# Minibinder designs against the DOMON domain of ferric-chelate reductase 1

An aspartate near the end of the target chain marks this site, where a tyrosine and an arginine of the starting binder meet it. The target is the DOMON domain of bovine ferric-chelate reductase 1. The 65-residue binder pairs its first strand with the target's last, and its fifth with the target's first.

Target sequence: ERACVLLSFTRDDQSVMVEMSGPSKGYLSVAFSHDRWMGDDDAYVCILEDQIVHIQPSHLTGRSHPIMDFGDPLEDMAWRLVDGVMQCSFRRNITLPGVKNRFDLNASYYIFVADG

Starting binder: MPLVIVLEFKAPDKPTVEVYVDGVPVRPTVERVDDNTYRFTFEADLSDEEEPTIKIYIAYRRRRR

Predicted complex (target, then binder):
Amino acid sequence: ERACVLLSFTRDDQSVMVEMSGPSKGYLSVAFSHDRWMGDDDAYVCILEDQIVHIQPSHLTGRSHPIMDFGDPLEDMAWRLVDGVMQCSFRRNITLPGVKNRFDLNASYYIFVADG
Amino acid sequence: MPLVIVLEFKAPDKPTVEVYVDGVPVRPTVERVDDNTYRFTFEADLSDEEEPTIKIYIAYRRRRR
Repeated sequence: ERACVLLSFTRDDQSVMVEMSGPSKGYLSVAFSHDRWMGDDDAYVCILEDQIVHIQPSHLTGRSHPIMDFGDPLEDMAWRLVDGVMQCSFRRNITLPGVKNRFDLNASYYIFVADG
Repeated sequence: MPLVIVLEFKAPDKPTVEVYVDGVPVRPTVERVDDNTYRFTFEADLSDEEEPTIKIYIAYRRRRR
């Protein structure tokens, strides 16, 4: 089965807007990591459940399922389901001082992308 | 202040990846990490833009269950 994923990162002085689109069969995720290993990662998951999309801040502690984080680091959340494509967007401040599991996005990272 | 981005993606065959930094195509290098994982590396220089944008398109074959 052929598929396509789109990632878009747009930055201004204070924030990054992230857009993800891809197959609407389960979830789409993006994670920022300091190294090549999936652990202690700053992650975001768009999950399709019952025709509703949930945009969920998460973190990775290994090669297991993302662990959902409590708190609300995201703004301007929106989603669409169109013709088998799930589209998610959200905005996050570049820095979130004192917020656990949320990295300073002024740095270089490994990015993990997955659909499931 | 260029960013180095290393993207990993799981697919059964090498994906086609297109990267655009502010509409300008950037060619990533590609390596196969294992049977089902591909790593793409590119640089994005965002220092001179008001609202710099990186777009990454990944075309791939999904595994069947």

All structures and binding outcomes here come from computation, not measurement. Each variant is compared with the working design, the best so far, and replaces it only where stated. Mutations are always in the binder.

## Design 1

Pro52 goes to Ile and Arg61 to Val. Pro52, in a loop, packs and backbone-bonds with target Arg11; Arg61 only grazes target Glu1 and Arg2. The model suggests that these mutations leave affinity lower than before. Ile52 keeps the bond but loses the packing, and binder Val4, Ile56 and Arg62 also shed contacts. Proline's rigid ring may help position the loop.

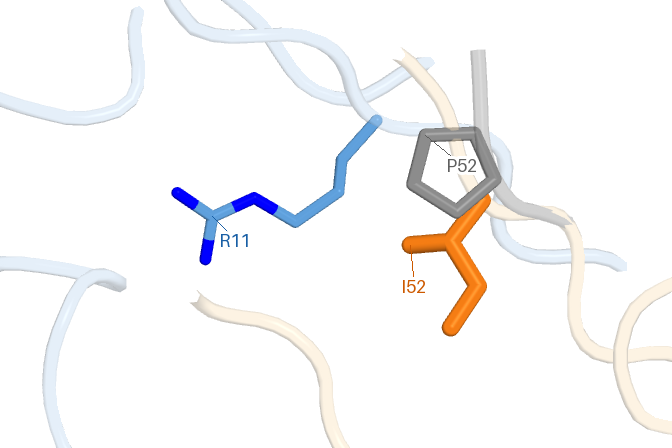
Pro52 to Ile beside target Arg11, with the old side chain gray, the new one orange and target residues blue. Only one of the repeated predictions is pictured each time, with dashes for its possible hydrogen bonds; the description keeps to bonds found in a majority of the models.

## Design 2

Glu8 goes to Ile and Tyr60 to Glu. Glu8 backbone-bonds to target Ile111 and Val113 and lies against Phe112. Tyr60 covers target Ala3, Cys4 and Val5 and hydrogen-bonds to Asp115. Predicted binding is severely impaired, and no reliable pose emerges. Replacing a ring with a carboxylate beside Asp115 is plausibly unfavorable, though Ile8 may contribute.

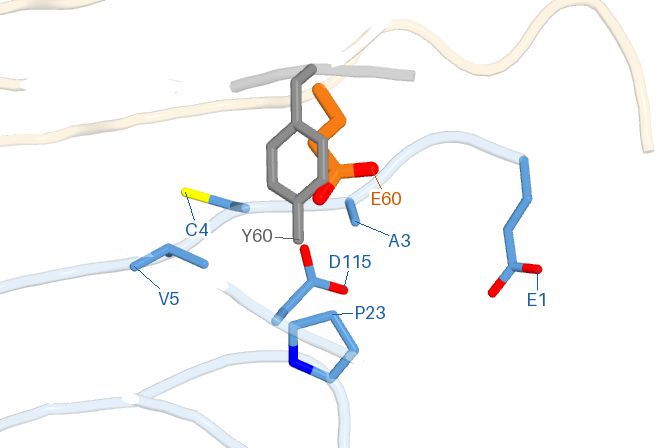
Tyr60 to Glu, overlaid on the earlier pose, near target Ala3, Cys4, Val5 and Asp115.

## Design 3

Val6 goes to Thr and Leu7 to Ile. Val6 rests on target Tyr110 and backbone-bonds to Ile111; Leu7 touches target Val113. Against the working design, the variant wins on predicted affinity. Those contacts persist, Thr6 adds a backbone bond to target Tyr109, and binder Ile56 reaches target Phe9. Both new residues are beta-branched, which may favor strand pairing. This becomes the working design.

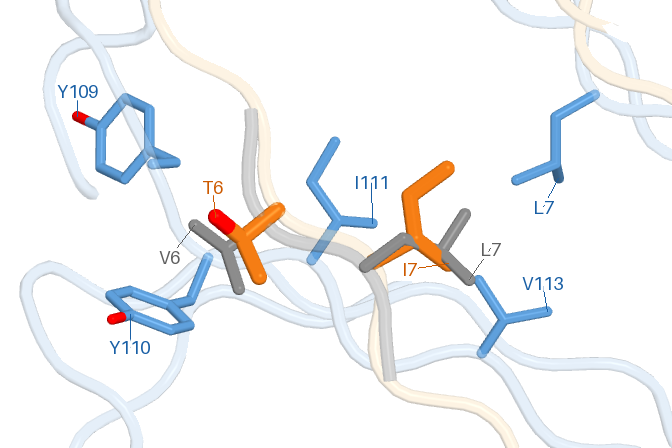
Val6 to Thr and Leu7 to Ile, with target Tyr109, Tyr110, Ile111 and Val113.

## Design 4

Glu8, paired with target Ile111 and Val113, goes to Gln. Ala59, which brushes target Ala3 and Cys4, goes to Pro. With these mutations, the complex is expected to be far less stable, and the model cannot place the binder confidently. Proline lacks a backbone NH and likely distorts the fifth strand.

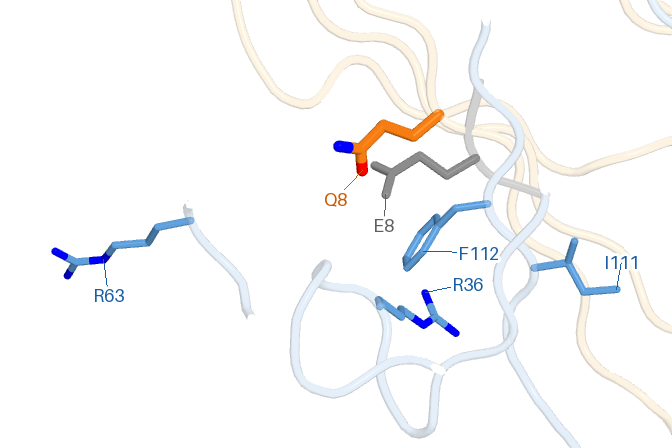
Glu8 to Gln near target Arg63, Ile111 and Phe112.

## Design 5

Val4 goes to Leu and Ile58 to Trp. Their backbones bond to target Ser108 and Val5, respectively. The model suggests that affinity ends up much lower, with no dependable pose. Tryptophan may crowd the paired strands, but its effect cannot be separated from that of Leu4.

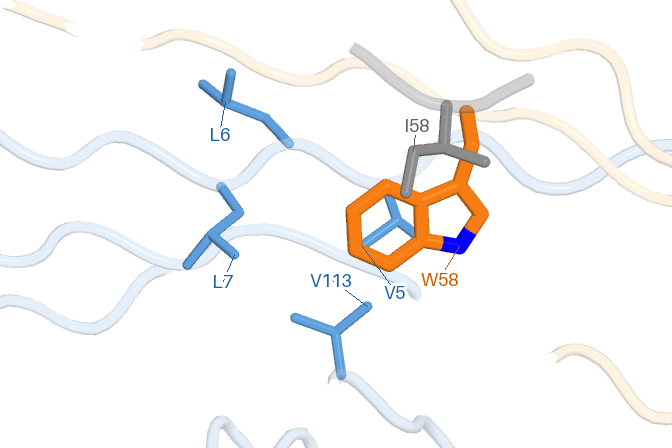
Ile58 to Trp near target Val5, Leu7 and Val113.

## Design 6

Glu8, lying against target Phe112, goes to Gln, and Lys55, against target Ser8, goes to Arg. Predicted binding is essentially preserved. Both replacements keep their predecessors' contacts, and binder Ile7 gains target Ile111. Since Gln8 is tolerated here, Pro59 is the likely cause of the loss in design 4.

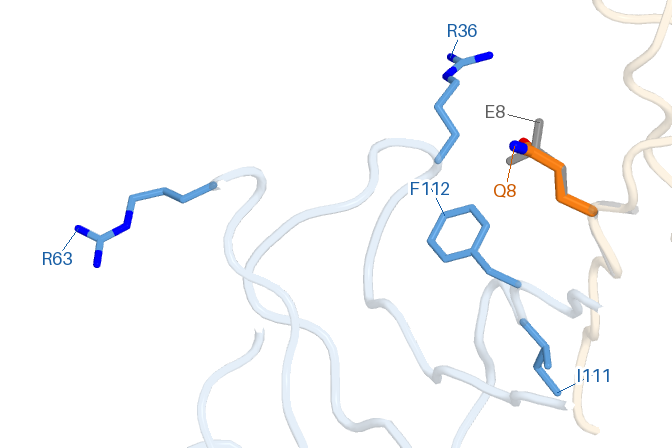
Glu8 to Gln beside target Ile111 and Phe112.

## Design 7

Ile5 goes to Phe and Arg39 to His. Ile5 touches target Ile111; Arg39, on the fourth strand, rests on target Tyr110 near the positive Arg36. The variant beats the working design on computed affinity and replaces it.

Phe5 and His39 keep the packing, while the like-charge pairing disappears. Binder Glu8 gains a salt bridge to target Arg63, Leu46 a backbone hydrogen bond to Arg11, and Glu51 contact with Asp12, although binder Phe9 and Ile56 lose some packing. Reduced repulsion and a broader hydrophobic side chain could each contribute.

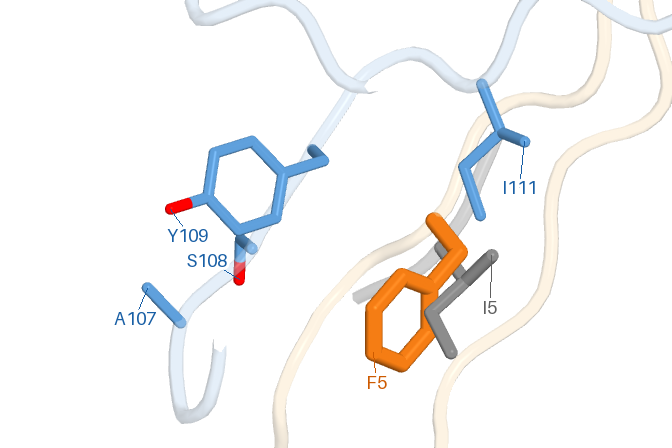
Ile5 to Phe near target Ala107, Tyr109 and Ile111.

## Design 8

Tyr60 goes to Trp and Arg62 to Gln. Tyr60 hydrogen-bonds to target Asp115; Arg62 forms a salt bridge with it and lies across target Glu1, Ala3, Pro23 and Lys25. The mutated complex is predicted to be less stable. Trp60 keeps the packing but not the bond to Asp115, and Gln62 loses the bridge and packs only against Ala3. The aspartate's loss of polar partners probably explains the decline.

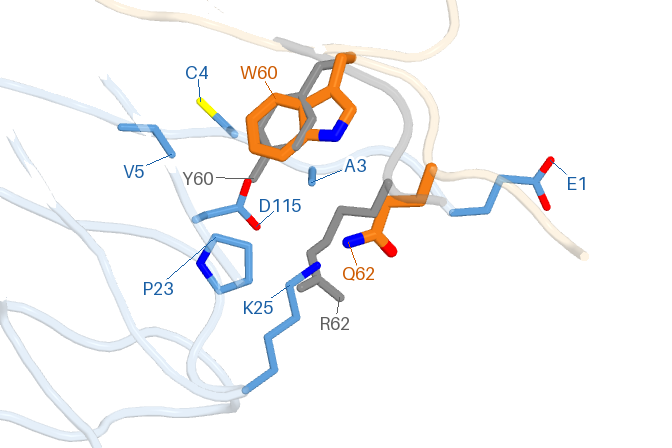
Tyr60 to Trp and Arg62 to Gln around target Ala3, Pro23 and Asp115.

## Design 9

Glu8, now bridged to target Arg63, goes to Gln. Arg61, near the like-charged target Arg2, goes to Glu. The model leaves affinity about where it was. Gln8 loses the bridge but stays paired, while Glu61 hydrogen-bonds to the backbone of target Glu1. Either these charges matter little or the effects cancel.

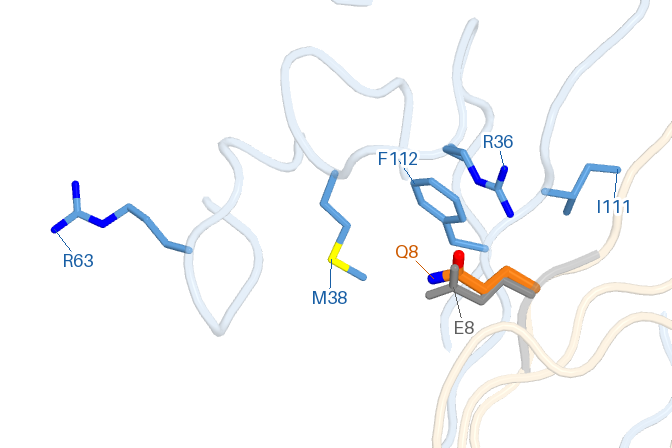
Glu8 to Gln with target Arg36, Arg63 and Phe112.

## Design 10

Lys10, close to the positive target Arg63, goes to Ile. Ile54, backbone-bonded to target Phe9, goes to Leu. Modelled binding is roughly preserved. Ile10 makes no lasting contact, and Leu54 keeps its bond and adds packing on Phe9. These apparent gains seem too minor to register.

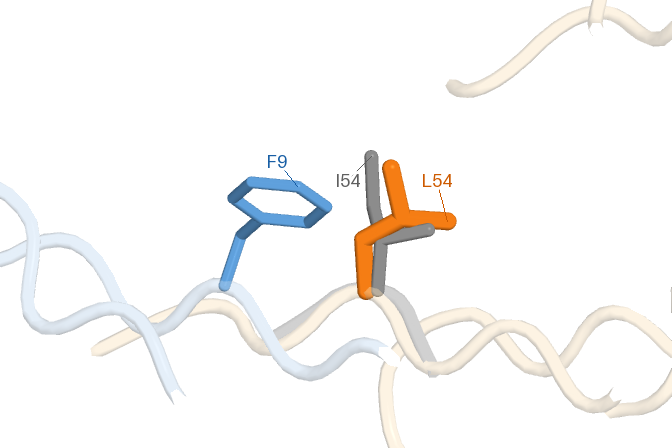
Ile54 to Leu beside target Phe9.

## Design 11

Leu3, touching target Ala107, goes to Phe. Thr6, paired with target Tyr109 and Ile111, returns to Val. The variant about ties the working design on predicted affinity. Phe3 additionally reaches target Asn106, and Val6 keeps all of threonine's contacts, so the bond to Tyr109 does not appear to need the hydroxyl.

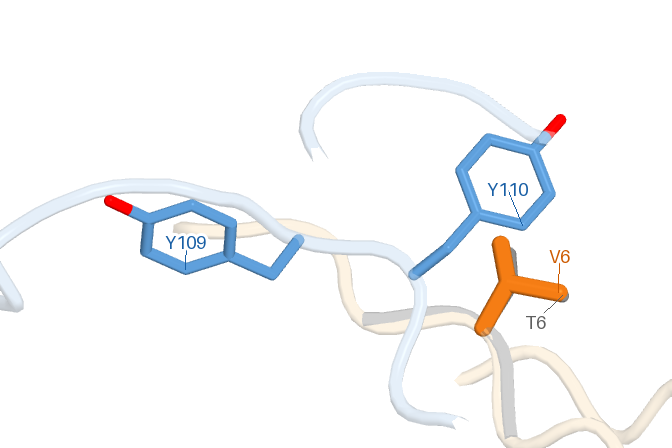
Thr6 to Val beside target Tyr109 and Tyr110.

## Design 12

Glu8, paired with target Ile111 and Val113, goes to Pro. Arg62, bridged to target Asp115, goes to Lys. The resulting complex is expected to be far less stable. Pro8 loses the backbone bonds and the bridge to target Arg63. Lys62 keeps its own bridge but packs less and sits near the like-charged target Lys25. Broken strand pairing is probably the larger cost.

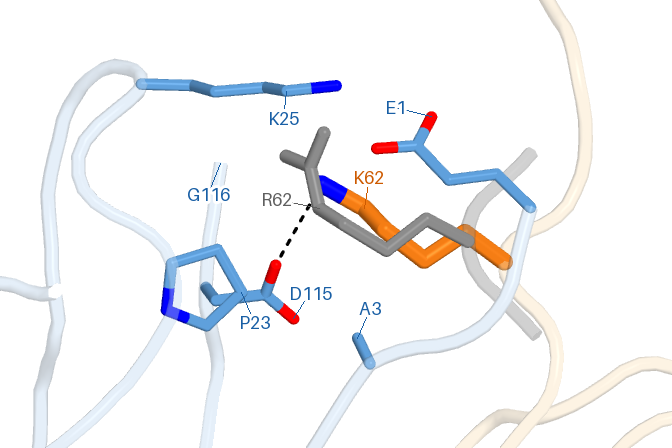
Arg62 to Lys near target Pro23, Lys25 and Asp115.

## Design 13

Leu3, on target Ala107, goes to Tyr, and Thr6, on target Tyr110, goes to Leu. The model suggests a large fall in affinity. Tyr3 hardly reaches the target, and both Leu6 and binder Val4 lose their backbone bonds to target Tyr109. The strand's start seems to loosen, perhaps because leucine lacks beta-branching, though Tyr3 may share the blame.

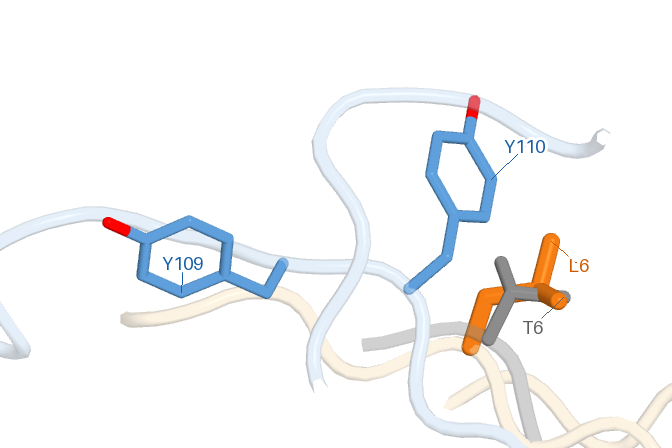
Thr6 to Leu beside target Tyr109 and Tyr110.

## Design 14

Lys55, on target Ser8, goes to Arg, and Tyr57, on target Leu6, goes to Leu. Predicted binding is largely preserved. Both contacts remain and Leu57 adds target Cys4, while binder Glu8 loses its bridge to target Arg63. Aliphatic packing apparently suffices at position 57.

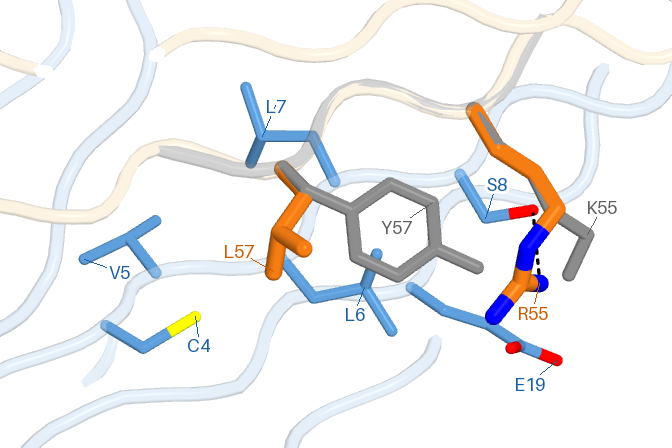
Tyr57 to Leu and Lys55 to Arg along target Cys4, Leu6 and Ser8.

## Design 15

Phe5, against target Ile111, returns to Ile. Leu46, whose loop backbone bonds to target Arg11, goes to Asp. The variant loses to the working design on computed affinity. Ile5 still touches Ile111, but Asp46 has no stable contact and binder Glu51 leaves target Asp12. The loop may have shifted, so the loss cannot be assigned to Ile5 alone.

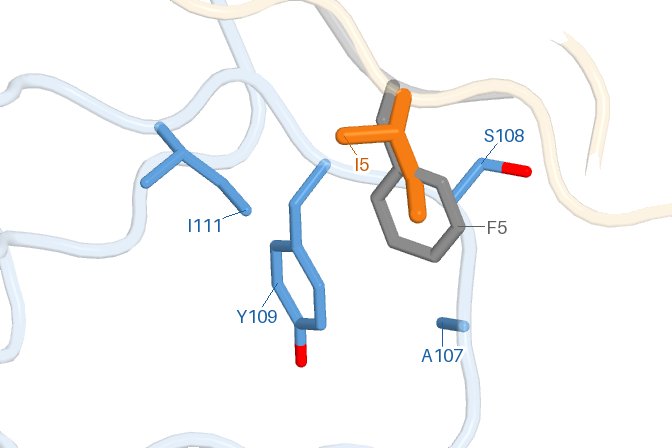
Phe5 to Ile near target Tyr109 and Ile111.

## Design 16

Lys10, near target Arg63, goes to Arg, and Tyr57, on target Leu6, goes to Leu. The complex is expected to be about as stable as before. Arg10 finds no steady partner, and Leu57 again covers target Cys4 and Leu6. Position 10 appears peripheral.

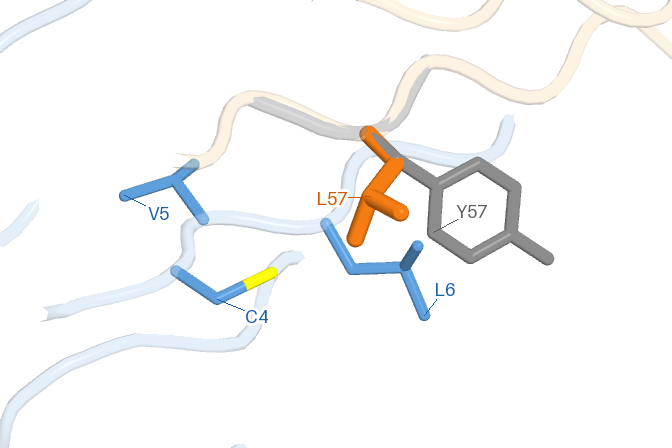
Tyr57 to Leu beside target Cys4 and Leu6.

## Design 17

Glu8, bridged to target Arg63 and paired with Ile111 and Val113, goes to Asp. Glu51, against target Asp12, goes to Asn. The model puts affinity far lower than before. Asn51 keeps its contact, but Asp8 loses Arg63 and Val113, and binder Val4 and Thr6 unpair from target Tyr109. Aspartate's short side chain and poor strand propensity may matter more than charge.

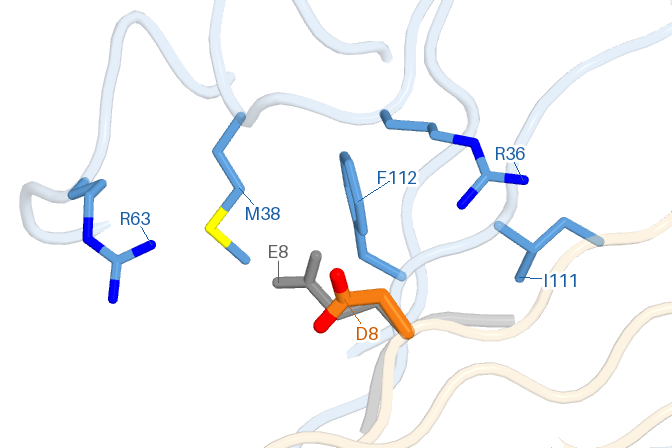
Glu8 to Asp near target Arg63, Ile111 and Phe112.

## What the target wants

The best overall is design 7, carrying Phe5, Thr6, Ile7 and His39. It is predicted to bind better than the start, with a confidently modelled interface.

Final binder: MPLVFTIEFKAPDKPTVEVYVDGVPVRPTVERVDDNTYHFTFEADLSDEEEPTIKIYIAYRRRRR

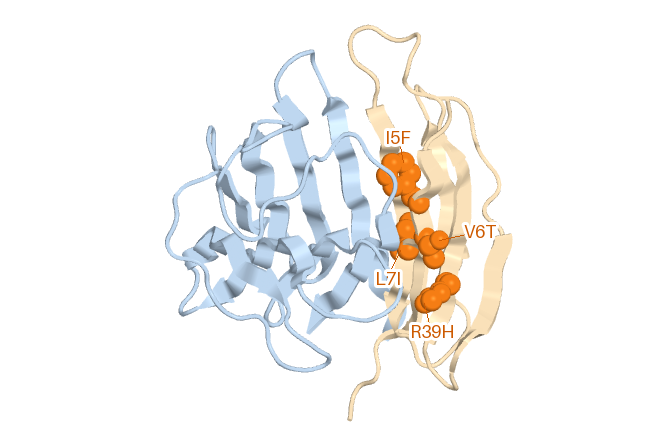
The final complex, with the target pale blue, the binder pale orange and side chains differing from the start as orange spheres.

The predictions favor continuous backbone pairing through binder positions 4 to 8 and 52 to 62. On the first strand, they favor Thr or Val at 6, Glu or Gln at 8, and hydrophobic residues at 5 and 7, with Phe5 and Ile7 in the best design. At the end of the fifth strand, Tyr60 and Arg62 supply packing and polar partners for target Asp115. His39 covers target Tyr110 without a full positive charge near Arg36, and Pro52 and Leu46 appear worth keeping beside target Arg11. Positions 10, 54, 55, 57 and 61 tolerate some change.

The predictions disfavor proline within either pairing strand, Asp at 8, Leu at 6, Trp at 58 and an acid at 60. Because mutations came in pairs, most of these individual preferences remain inferences.